A nanobody against Christiangramia dihydroorotase

The target, dihydroorotase from Christiangramia (possibly a single domain of it): MKKFCFVSMLLIFFISFSANAQNSFNDIKVGETLIIQDSEQYQYSHIDFPRPNFIIKTGGIADYKKLVGTRVVVTRIETEGEETRVSLKRKDGKKFFGSFALVSANLEKAITSGELKR

The starting binder, a nanobody of 122 residues: QVQLQESGGGLVQAGGSLRLSCAVSGSGYYIRTLDWYRQAPGKQRELVASLFSSGQIIYADSVKGRFTITRDNAKNTVYLQMNSLKPEDTAVYYCHANAKSYRDYSREYDYWGQGTQVTVSS

Predicted structure:
Amino acid sequence: MKKFCFVSMLLIFFISFSANAQNSFNDIKVGETLIIQDSEQYQYSHIDFPRPNFIIKTGGIADYKKLVGTRVVVTRIETEGEETRVSLKRKDGKKFFGSFALVSANLEKAITSGELKR
Amino acid sequence: QVQLQESGGGLVQAGGSLRLSCAVSGSGYYIRTLDWYRQAPGKQRELVASLFSSGQIIYADSVKGRFTITRDNAKNTVYLQMNSLKPEDTAVYYCHANAKSYRDYSREYDYWGQGTQVTVSS
């Protein structure tokens, strides 16, 4: 019973992971909506939000946890070697922390690390 | 490692212009910002301009409309065009980079150039 359920969970997990990994990057285009997820760290590793001192200098509050669930739109895609970098704006037309219209991200690493999702 | 080398400083009369250059070298790092700071004698170092990897730019209020930060990716060089210079702009100007290693994106590093003197006479 438990071994059969464990094997079934492993197969479902393996299939889901393979499908997501294969399709997550190749078909993302300008205009695609992505969703900011919780980071396992206080700050994001693969989404380049401004450092707190820049946010405060522009009159904002450096609270990265309020970004979770924010919908963003890909505005630019640049490929350099094997890496894909994207420029992101908020879908609601507001600026990040009130002052930053755009942030840059490593698309592939942000998705595989769980910082962004489709 | 990122290495930064400034040039273009000197003596200029008030109302004049200078163009500072910062040659950027090194590998294995993703640069998040390229920045200019300045420090006048007896004062704390202050931000002059920042160029973010997203293309966003920030200027200190005291230089807005007079200074322009740009980058030439082909030459791997960042510039500070300083127009309408005032005696208050007299300082050592430092190039600065904030970067992450491609080996460990959880860590950030700050790199500084040696600085270049700008003197604005009245």

The site was largely made of target loops, covering Tyr44 to His46, Asp48 to Arg51 and Ser99 to Leu102. Target helices added Phe54, Lys57, Thr58 and Lys109, and strands added Glu80, Glu83, Arg85, Val103, Ser104 and Asn106. The binder met this surface with its three variable loops, CDR1, CDR2 and CDR3, and with framework Leu47. Numbering is sequential along each chain and follows no antibody scheme.

All structures and binding effects here were model predictions, and experiments might show something different.

1. The mutant with serine in place of the binder's Asp110, in CDR3, showed a large loss in predicted binding relative to the starting design. The aspartate had formed a salt bridge with the target's Arg51. Serine is shorter and uncharged, and with it the binder could not be placed reliably on the target. This suggested that the charge pair helped anchor the complex, and Asp110 stayed.

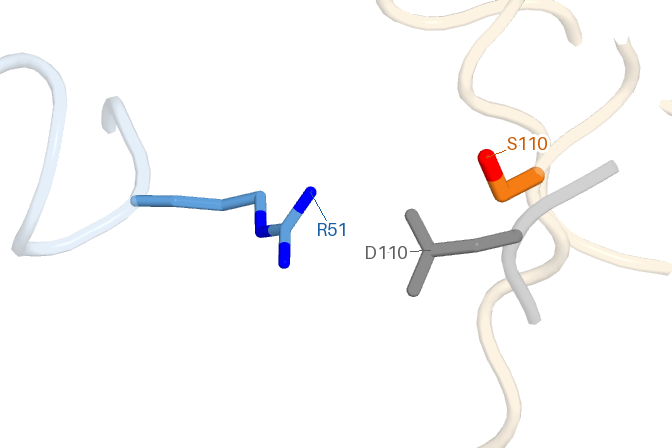
Serine in place of binder Asp110 near target Arg51, with the old side chain in gray, the new one in orange and target residues in blue. Each close-up shows one of several predicted models, with close polar atoms joined by dashes; the text follows the consensus of the predictions, so the two can differ.

2. The mutant with arginine in place of both Lys100 and Tyr102, in the binder's CDR3, probably bound better than the starting design, going by the prediction. Lys100 had hydrogen-bonded to the backbone of target Tyr44 and Ser45; arginine kept the bond to Tyr44 and rested against Ser45, which binder Tyr105 stopped touching. Tyr102 had simply leaned on target Glu83, whereas arginine formed a salt bridge with it. A positive charge plausibly suited that acidic spot, although the gain belonged to the pair. Both substitutions were carried forward in the best design so far.

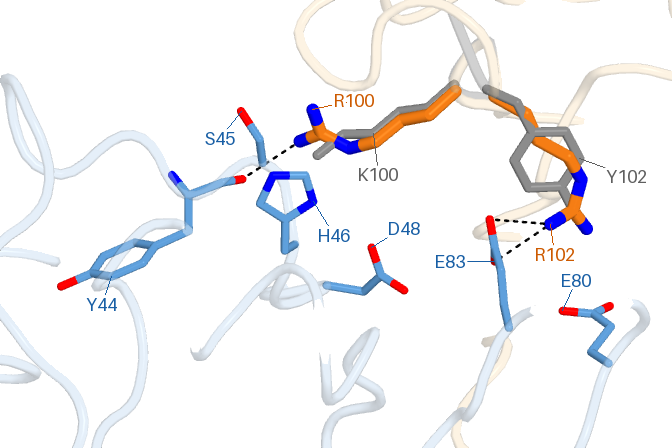
Arginine in place of binder Lys100 and Tyr102, with target Tyr44, Ser45, His46, Asp48, Glu80 and Glu83.

3. According to the prediction, the mutant with tryptophan in place of the binder's Tyr105, in CDR3, bound worse than the best design so far. Tyrosine had lain against target His46 and Lys109 while hydrogen-bonding to Glu83. The larger ring kept the packing but lost that bond, and a new bond from binder Ser53 to target Asp48 apparently did not make up for it. Tyr105 was retained.

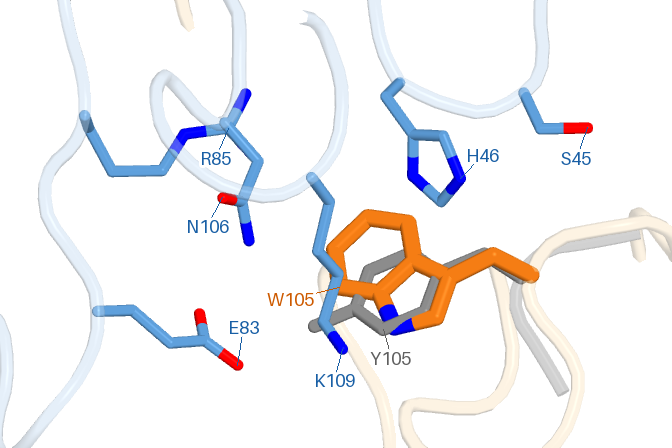
Tryptophan in place of binder Tyr105, with target His46, Glu83, Lys109 and their neighbors.

4. With histidine in place of the binder's Asp110, predicted binding was far weaker than for the best design so far. As with serine, the model found no dependable arrangement of the complex. Histidine is polar but offers no negative charge to target Arg51, so the likely cause was again the missing salt bridge. The substitution was dropped.

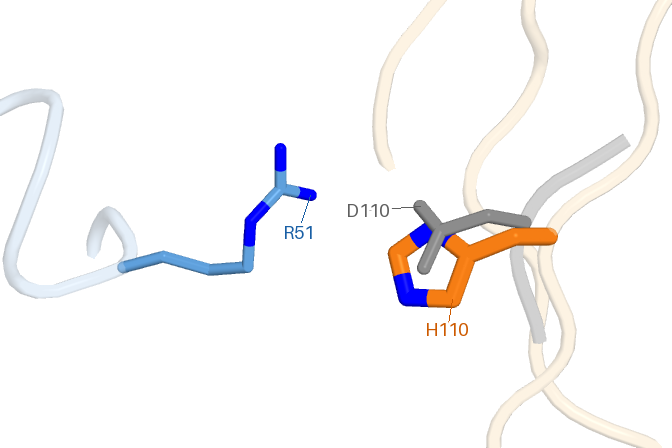
Histidine in place of binder Asp110, near target Arg51.

5. For the mutant with valine in place of the binder's Phe52, in CDR2, the computed result was a large loss relative to the best design so far. The phenyl ring had nestled against target Pro50, Phe54 and Phe100, and with valine the binding geometry became uncertain. Valine is also hydrophobic, but it was probably too small to span this nonpolar patch. Phe52 stayed.

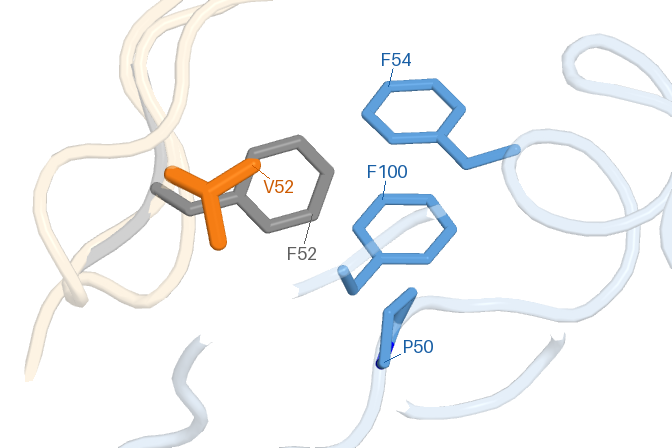
Valine in place of binder Phe52, with target Pro50, Phe54 and Phe100.

6. The mutant with alanine in place of the binder's Ser50, in CDR2, and glycine in place of its Tyr105 was expected to bind about as well as the best design so far. Alanine touched target Phe54 as serine had. Glycine gave up tyrosine's packing and its bond to target Glu83, only grazing Ser45 and His46, and binder Tyr30 lost its bond to target Asp48. However, binder Arg100 gained a salt bridge to Asp48 and a bond to the Ser45 backbone, and the backbone of binder Arg102 bonded to target Lys109. These gains may have offset the losses, but neither substitution was tested alone, and neither was kept.

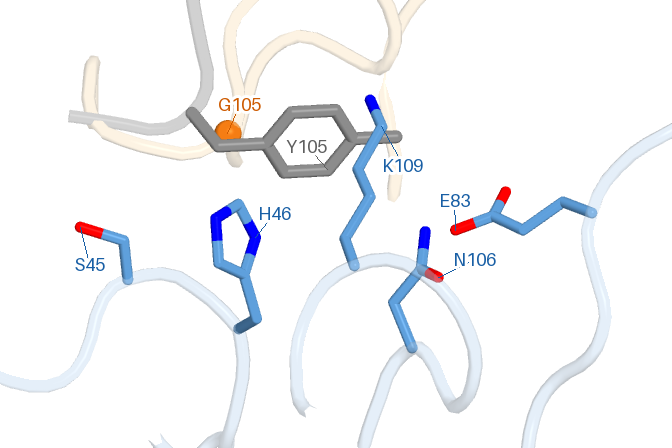
Glycine in place of binder Tyr105, with target Ser45, His46, Glu83, Asn106 and Lys109.

7. According to the prediction, the mutant with tyrosine in place of the binder's Ile58, in CDR2, and lysine in place of its Arg100 bound worse than the best design so far. Isoleucine had touched target Phe54, Thr58 and Phe100, while tyrosine reached only Thr58. The restored lysine bonded to the backbone of target Tyr44 and Ser45 and formed a salt bridge with Asp48. Lost hydrophobic packing was therefore a plausible cause, though the two effects could not be separated. Both substitutions were discarded.

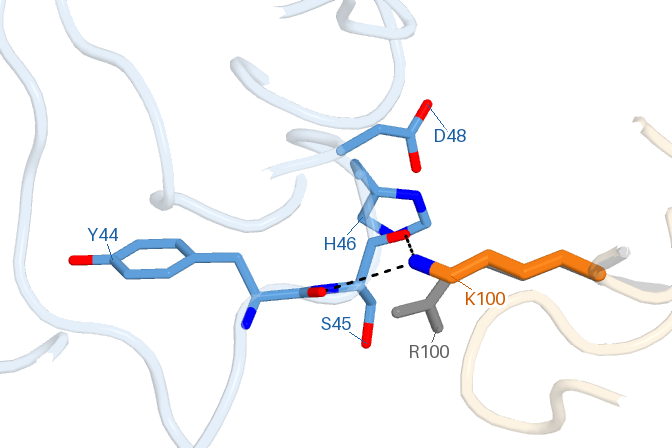
Lysine in place of binder Arg100, with target Tyr44, Ser45, His46 and Asp48.

8. With isoleucine in place of the binder's Gln56, in CDR2, and tyrosine in place of its Ser106, in CDR3, modelled binding was weaker than for the best design so far. Glutamine had hydrogen-bonded to the backbone of target Ser99 and Ala101 and rested on Phe100. Isoleucine, having no polar group, kept only the Phe100 contact. Tyrosine lay against target Gln41 and Ser45, where serine had merely brushed Ser45. The lost backbone bonds may have outweighed that added packing, and the pair was not kept.

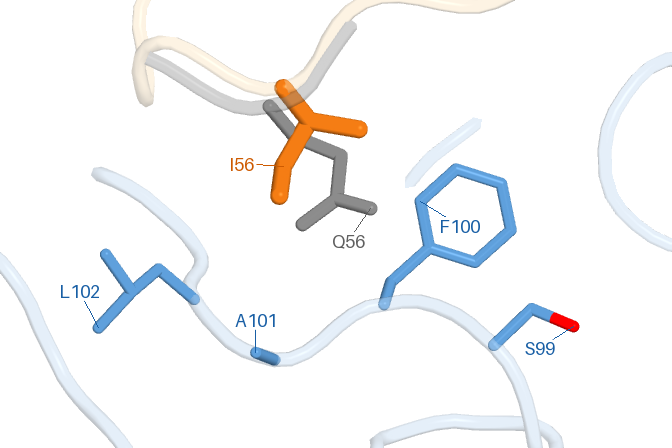
Isoleucine in place of binder Gln56, with target Ser99, Phe100, Ala101 and Leu102.

9. The mutant with phenylalanine in place of the binder's Tyr105 showed a predicted loss relative to the best design so far. This substitution removed only the hydroxyl: the ring still met target His46 and Lys109, but the bond to Glu83 was gone. Read alongside the tryptophan and glycine mutants, it suggested that a ring here was most useful when it could also bond to Glu83. Tyrosine stayed.

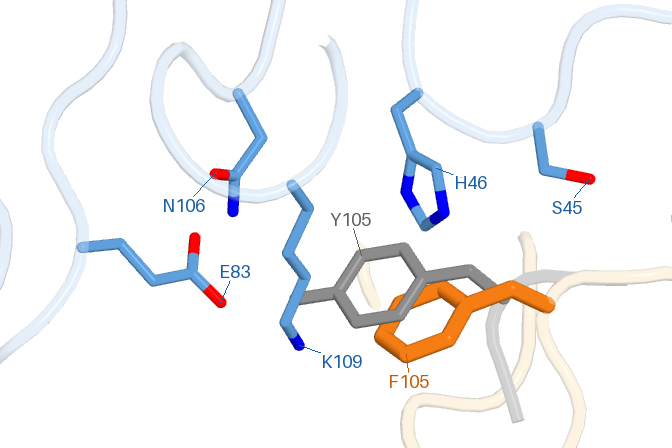
Phenylalanine in place of binder Tyr105, with target His46, Glu83, Lys109 and their neighbors.

10. The mutant with aspartate in place of the binder's Asn98, in CDR3, probably bound worse than the best design so far, by the model's estimate. Aspartate kept asparagine's contact with target Arg51 and added a salt bridge, and binder Tyr30 gained packing on target Asp48. But binder Arg32 lost its salt bridge to Asp48 and its bond to the target's Phe49 backbone, while binder Gln56 lost its bond to the target's Ala101 backbone. An attractive local charge pair seemed to have come at the expense of contacts elsewhere, so Asn98 remained.

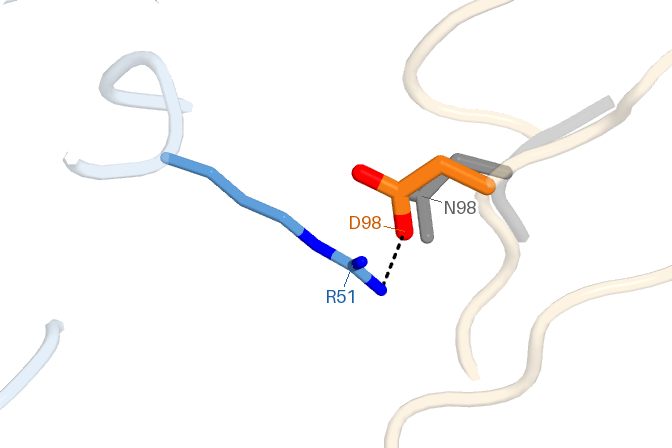
Aspartate in place of binder Asn98, near target Arg51.

11. According to the prediction, the mutant with lysine in place of the binder's Tyr30, in CDR1, bound worse than the best design so far. Tyrosine had hydrogen-bonded to target Asp48, Arg85 and Ser104 and lain against Glu80 and Arg85. Lysine lost those bonds and formed a salt bridge with Glu80, but brought its charge close to the positive Arg85. Binder Ser53 and Arg100 gained bonds to target Asp48 and the Ser45 backbone, respectively. A neutral side chain able to donate and accept hydrogen bonds probably suited this patch of mixed charge better, and Tyr30 was kept.

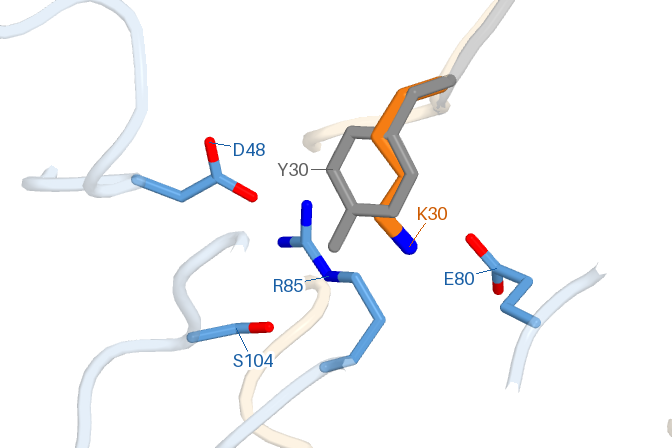
Lysine in place of binder Tyr30, with target Asp48, Glu80, Arg85 and Ser104.

12. With asparagine in place of the binder's Arg102, predicted binding was weaker than for the best design so far. The salt bridge to target Glu83 disappeared, and the short, neutral side chain made no lasting contact, although binder Arg100 gained a bond to the target's Ser45 backbone. This supported the idea that reach and positive charge were useful here. Arginine stayed.

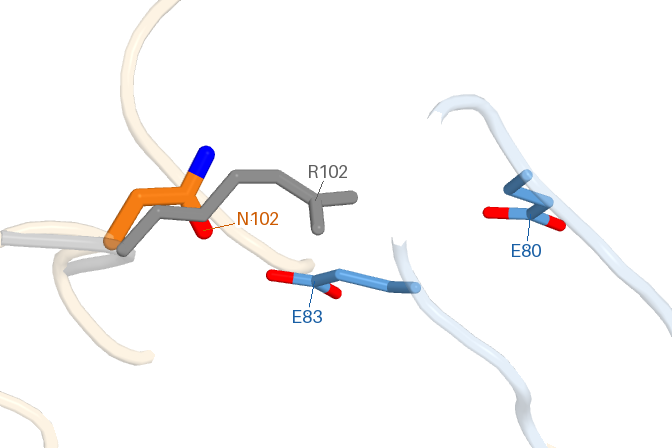
Asparagine in place of binder Arg102, with target Glu80 and Glu83.

13. For the mutant with histidine in place of the binder's Tyr105, the computed result was a loss relative to the best design so far. Histidine still sat against target His46 and Lys109, but it hydrogen-bonded to Lys109 instead of Glu83. Like the other replacement rings, it lacked the Glu83 bond, and the new partner apparently did not compensate. It was not adopted.

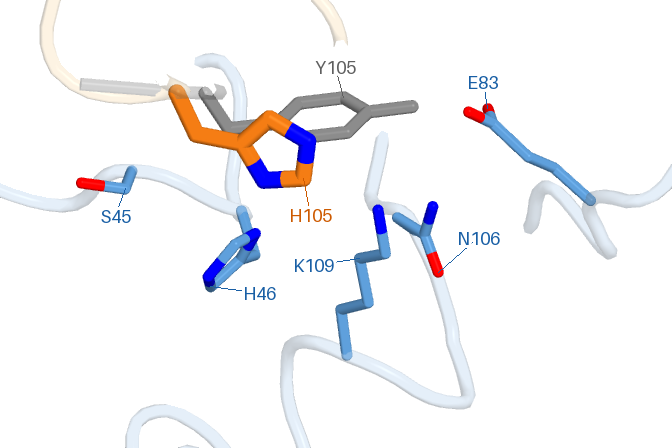
Histidine in place of binder Tyr105, with target His46, Glu83, Lys109 and their neighbors.

14. The mutant with aspartate in place of the binder's Ser54, in CDR2, and glutamate in place of its Asp110 was expected to bind far worse than the best design so far. Serine had fitted against target Leu102 and Val103 and bonded to the Leu102 backbone, but the mutant had no reliable placement from which to read new contacts. A charge may have been unwelcome beside those nonpolar residues, or the longer glutamate may have been badly positioned for target Arg51. Neither could be singled out, and both were dropped.

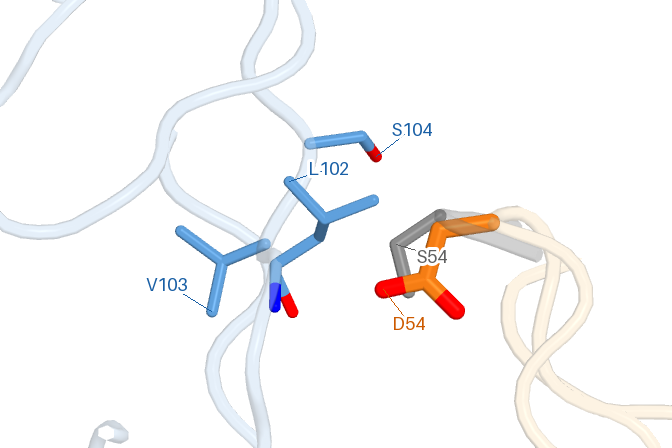
Aspartate in place of binder Ser54, with target Leu102, Val103 and Ser104.

15. According to the prediction, the mutant with threonine in place of the binder's Asn98 and glutamine in place of its Asp110 bound far worse than the best design so far. Both new side chains scarcely reached target Arg51, so the packing and the salt bridge were lost together, while binder Ser53 gained a bond to target Asp48. The result matched the earlier Asp110 mutants, though threonine's share was unknown. Neither substitution was kept.

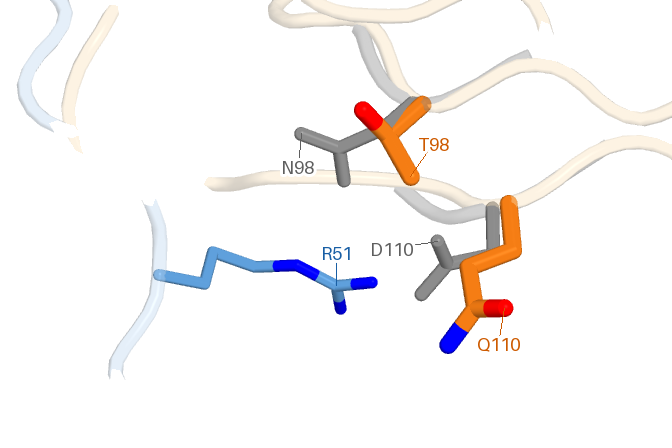
Threonine in place of binder Asn98 and glutamine in place of binder Asp110, near target Arg51.

16. With aspartate in place of the binder's Ser54 and phenylalanine in place of its Ile58, modelled binding was far weaker than for the best design so far. The original residues had met target Leu102 and Val103, and Phe54, Thr58 and Phe100, respectively; the mutant could not be positioned with confidence. Aspartate 54 had now appeared in two large predicted losses, and rings at binder position 58 in two losing mutants, but never alone. Both were suspect and were set aside.

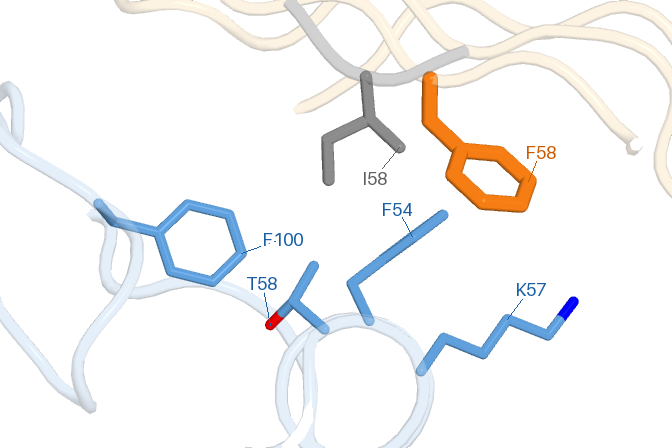
Phenylalanine in place of binder Ile58, with target Phe54, Lys57, Thr58 and Phe100.

17. The mutant with glutamine in place of the binder's Thr33, in CDR1, showed a predicted gain over the best design so far. Threonine had made no persistent contact, whereas the longer glutamine reached target Phe54. Binder Tyr30 gained packing on target Asp48 but lost its bond to Ser104, and binder Ser53 bonded to Asp48. Because that Ser53 bond had also appeared in losing mutants, extra coverage of Phe54 seemed the likelier explanation. The substitution was carried forward.

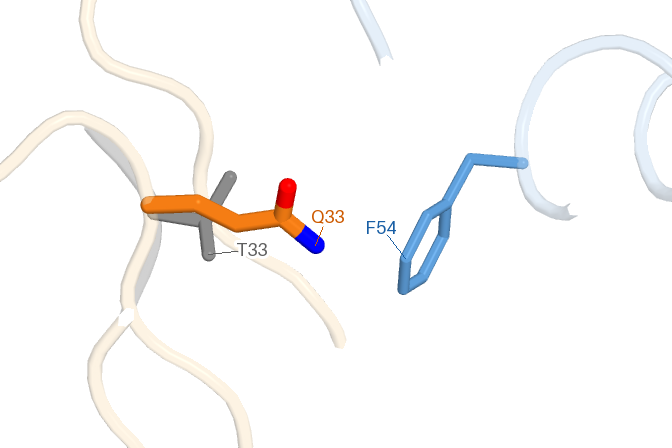
Glutamine in place of binder Thr33, near target Phe54.

The best design overall carried glutamine in place of Thr33 and arginine in place of Lys100 and Tyr102. It was predicted to bind far better than the starting design, with a confidently modelled interface in which binder Arg102 formed salt bridges to both Glu80 and Glu83 of the target.

Its sequence: QVQLQESGGGLVQAGGSLRLSCAVSGSGYYIRQLDWYRQAPGKQRELVASLFSSGQIIYADSVKGRFTITRDNAKNTVYLQMNSLKPEDTAVYYCHANARSRRDYSREYDYWGQGTQVTVSS

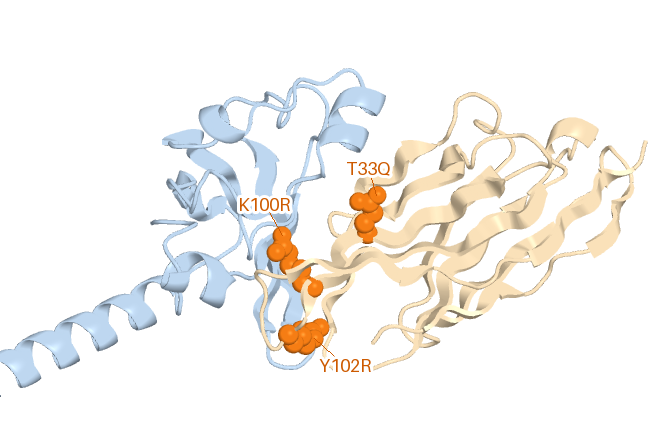
The whole final complex, with the target in pale blue, the binder in pale orange and the side chains that differ from the start as orange spheres.

The predictions favored, most clearly, aspartate at binder position 110 facing target Arg51, and phenylalanine at binder position 52 on the patch of target Pro50, Phe54 and Phe100. Around that patch they favored the reach of glutamine at binder position 33 and, less certainly, isoleucine at 58, a small neutral serine at 54, and glutamine at 56 to bond with the target backbone.

On the polar side, they favored arginines at binder positions 100 and 102, the latter facing the target's glutamates, and tyrosine at 30 among the mixed charges, with binder Arg32 still paired to target Asp48. At binder position 105, tyrosine with its bond to target Glu83 was preferred over the other rings, though glycine was tolerated in a mutant that also carried Ala50. The predictions argued against replacing binder Asp110, shrinking Phe52, putting lysine at 30 beside target Arg85, or adding an acid at 98, where a new salt bridge came with losses elsewhere.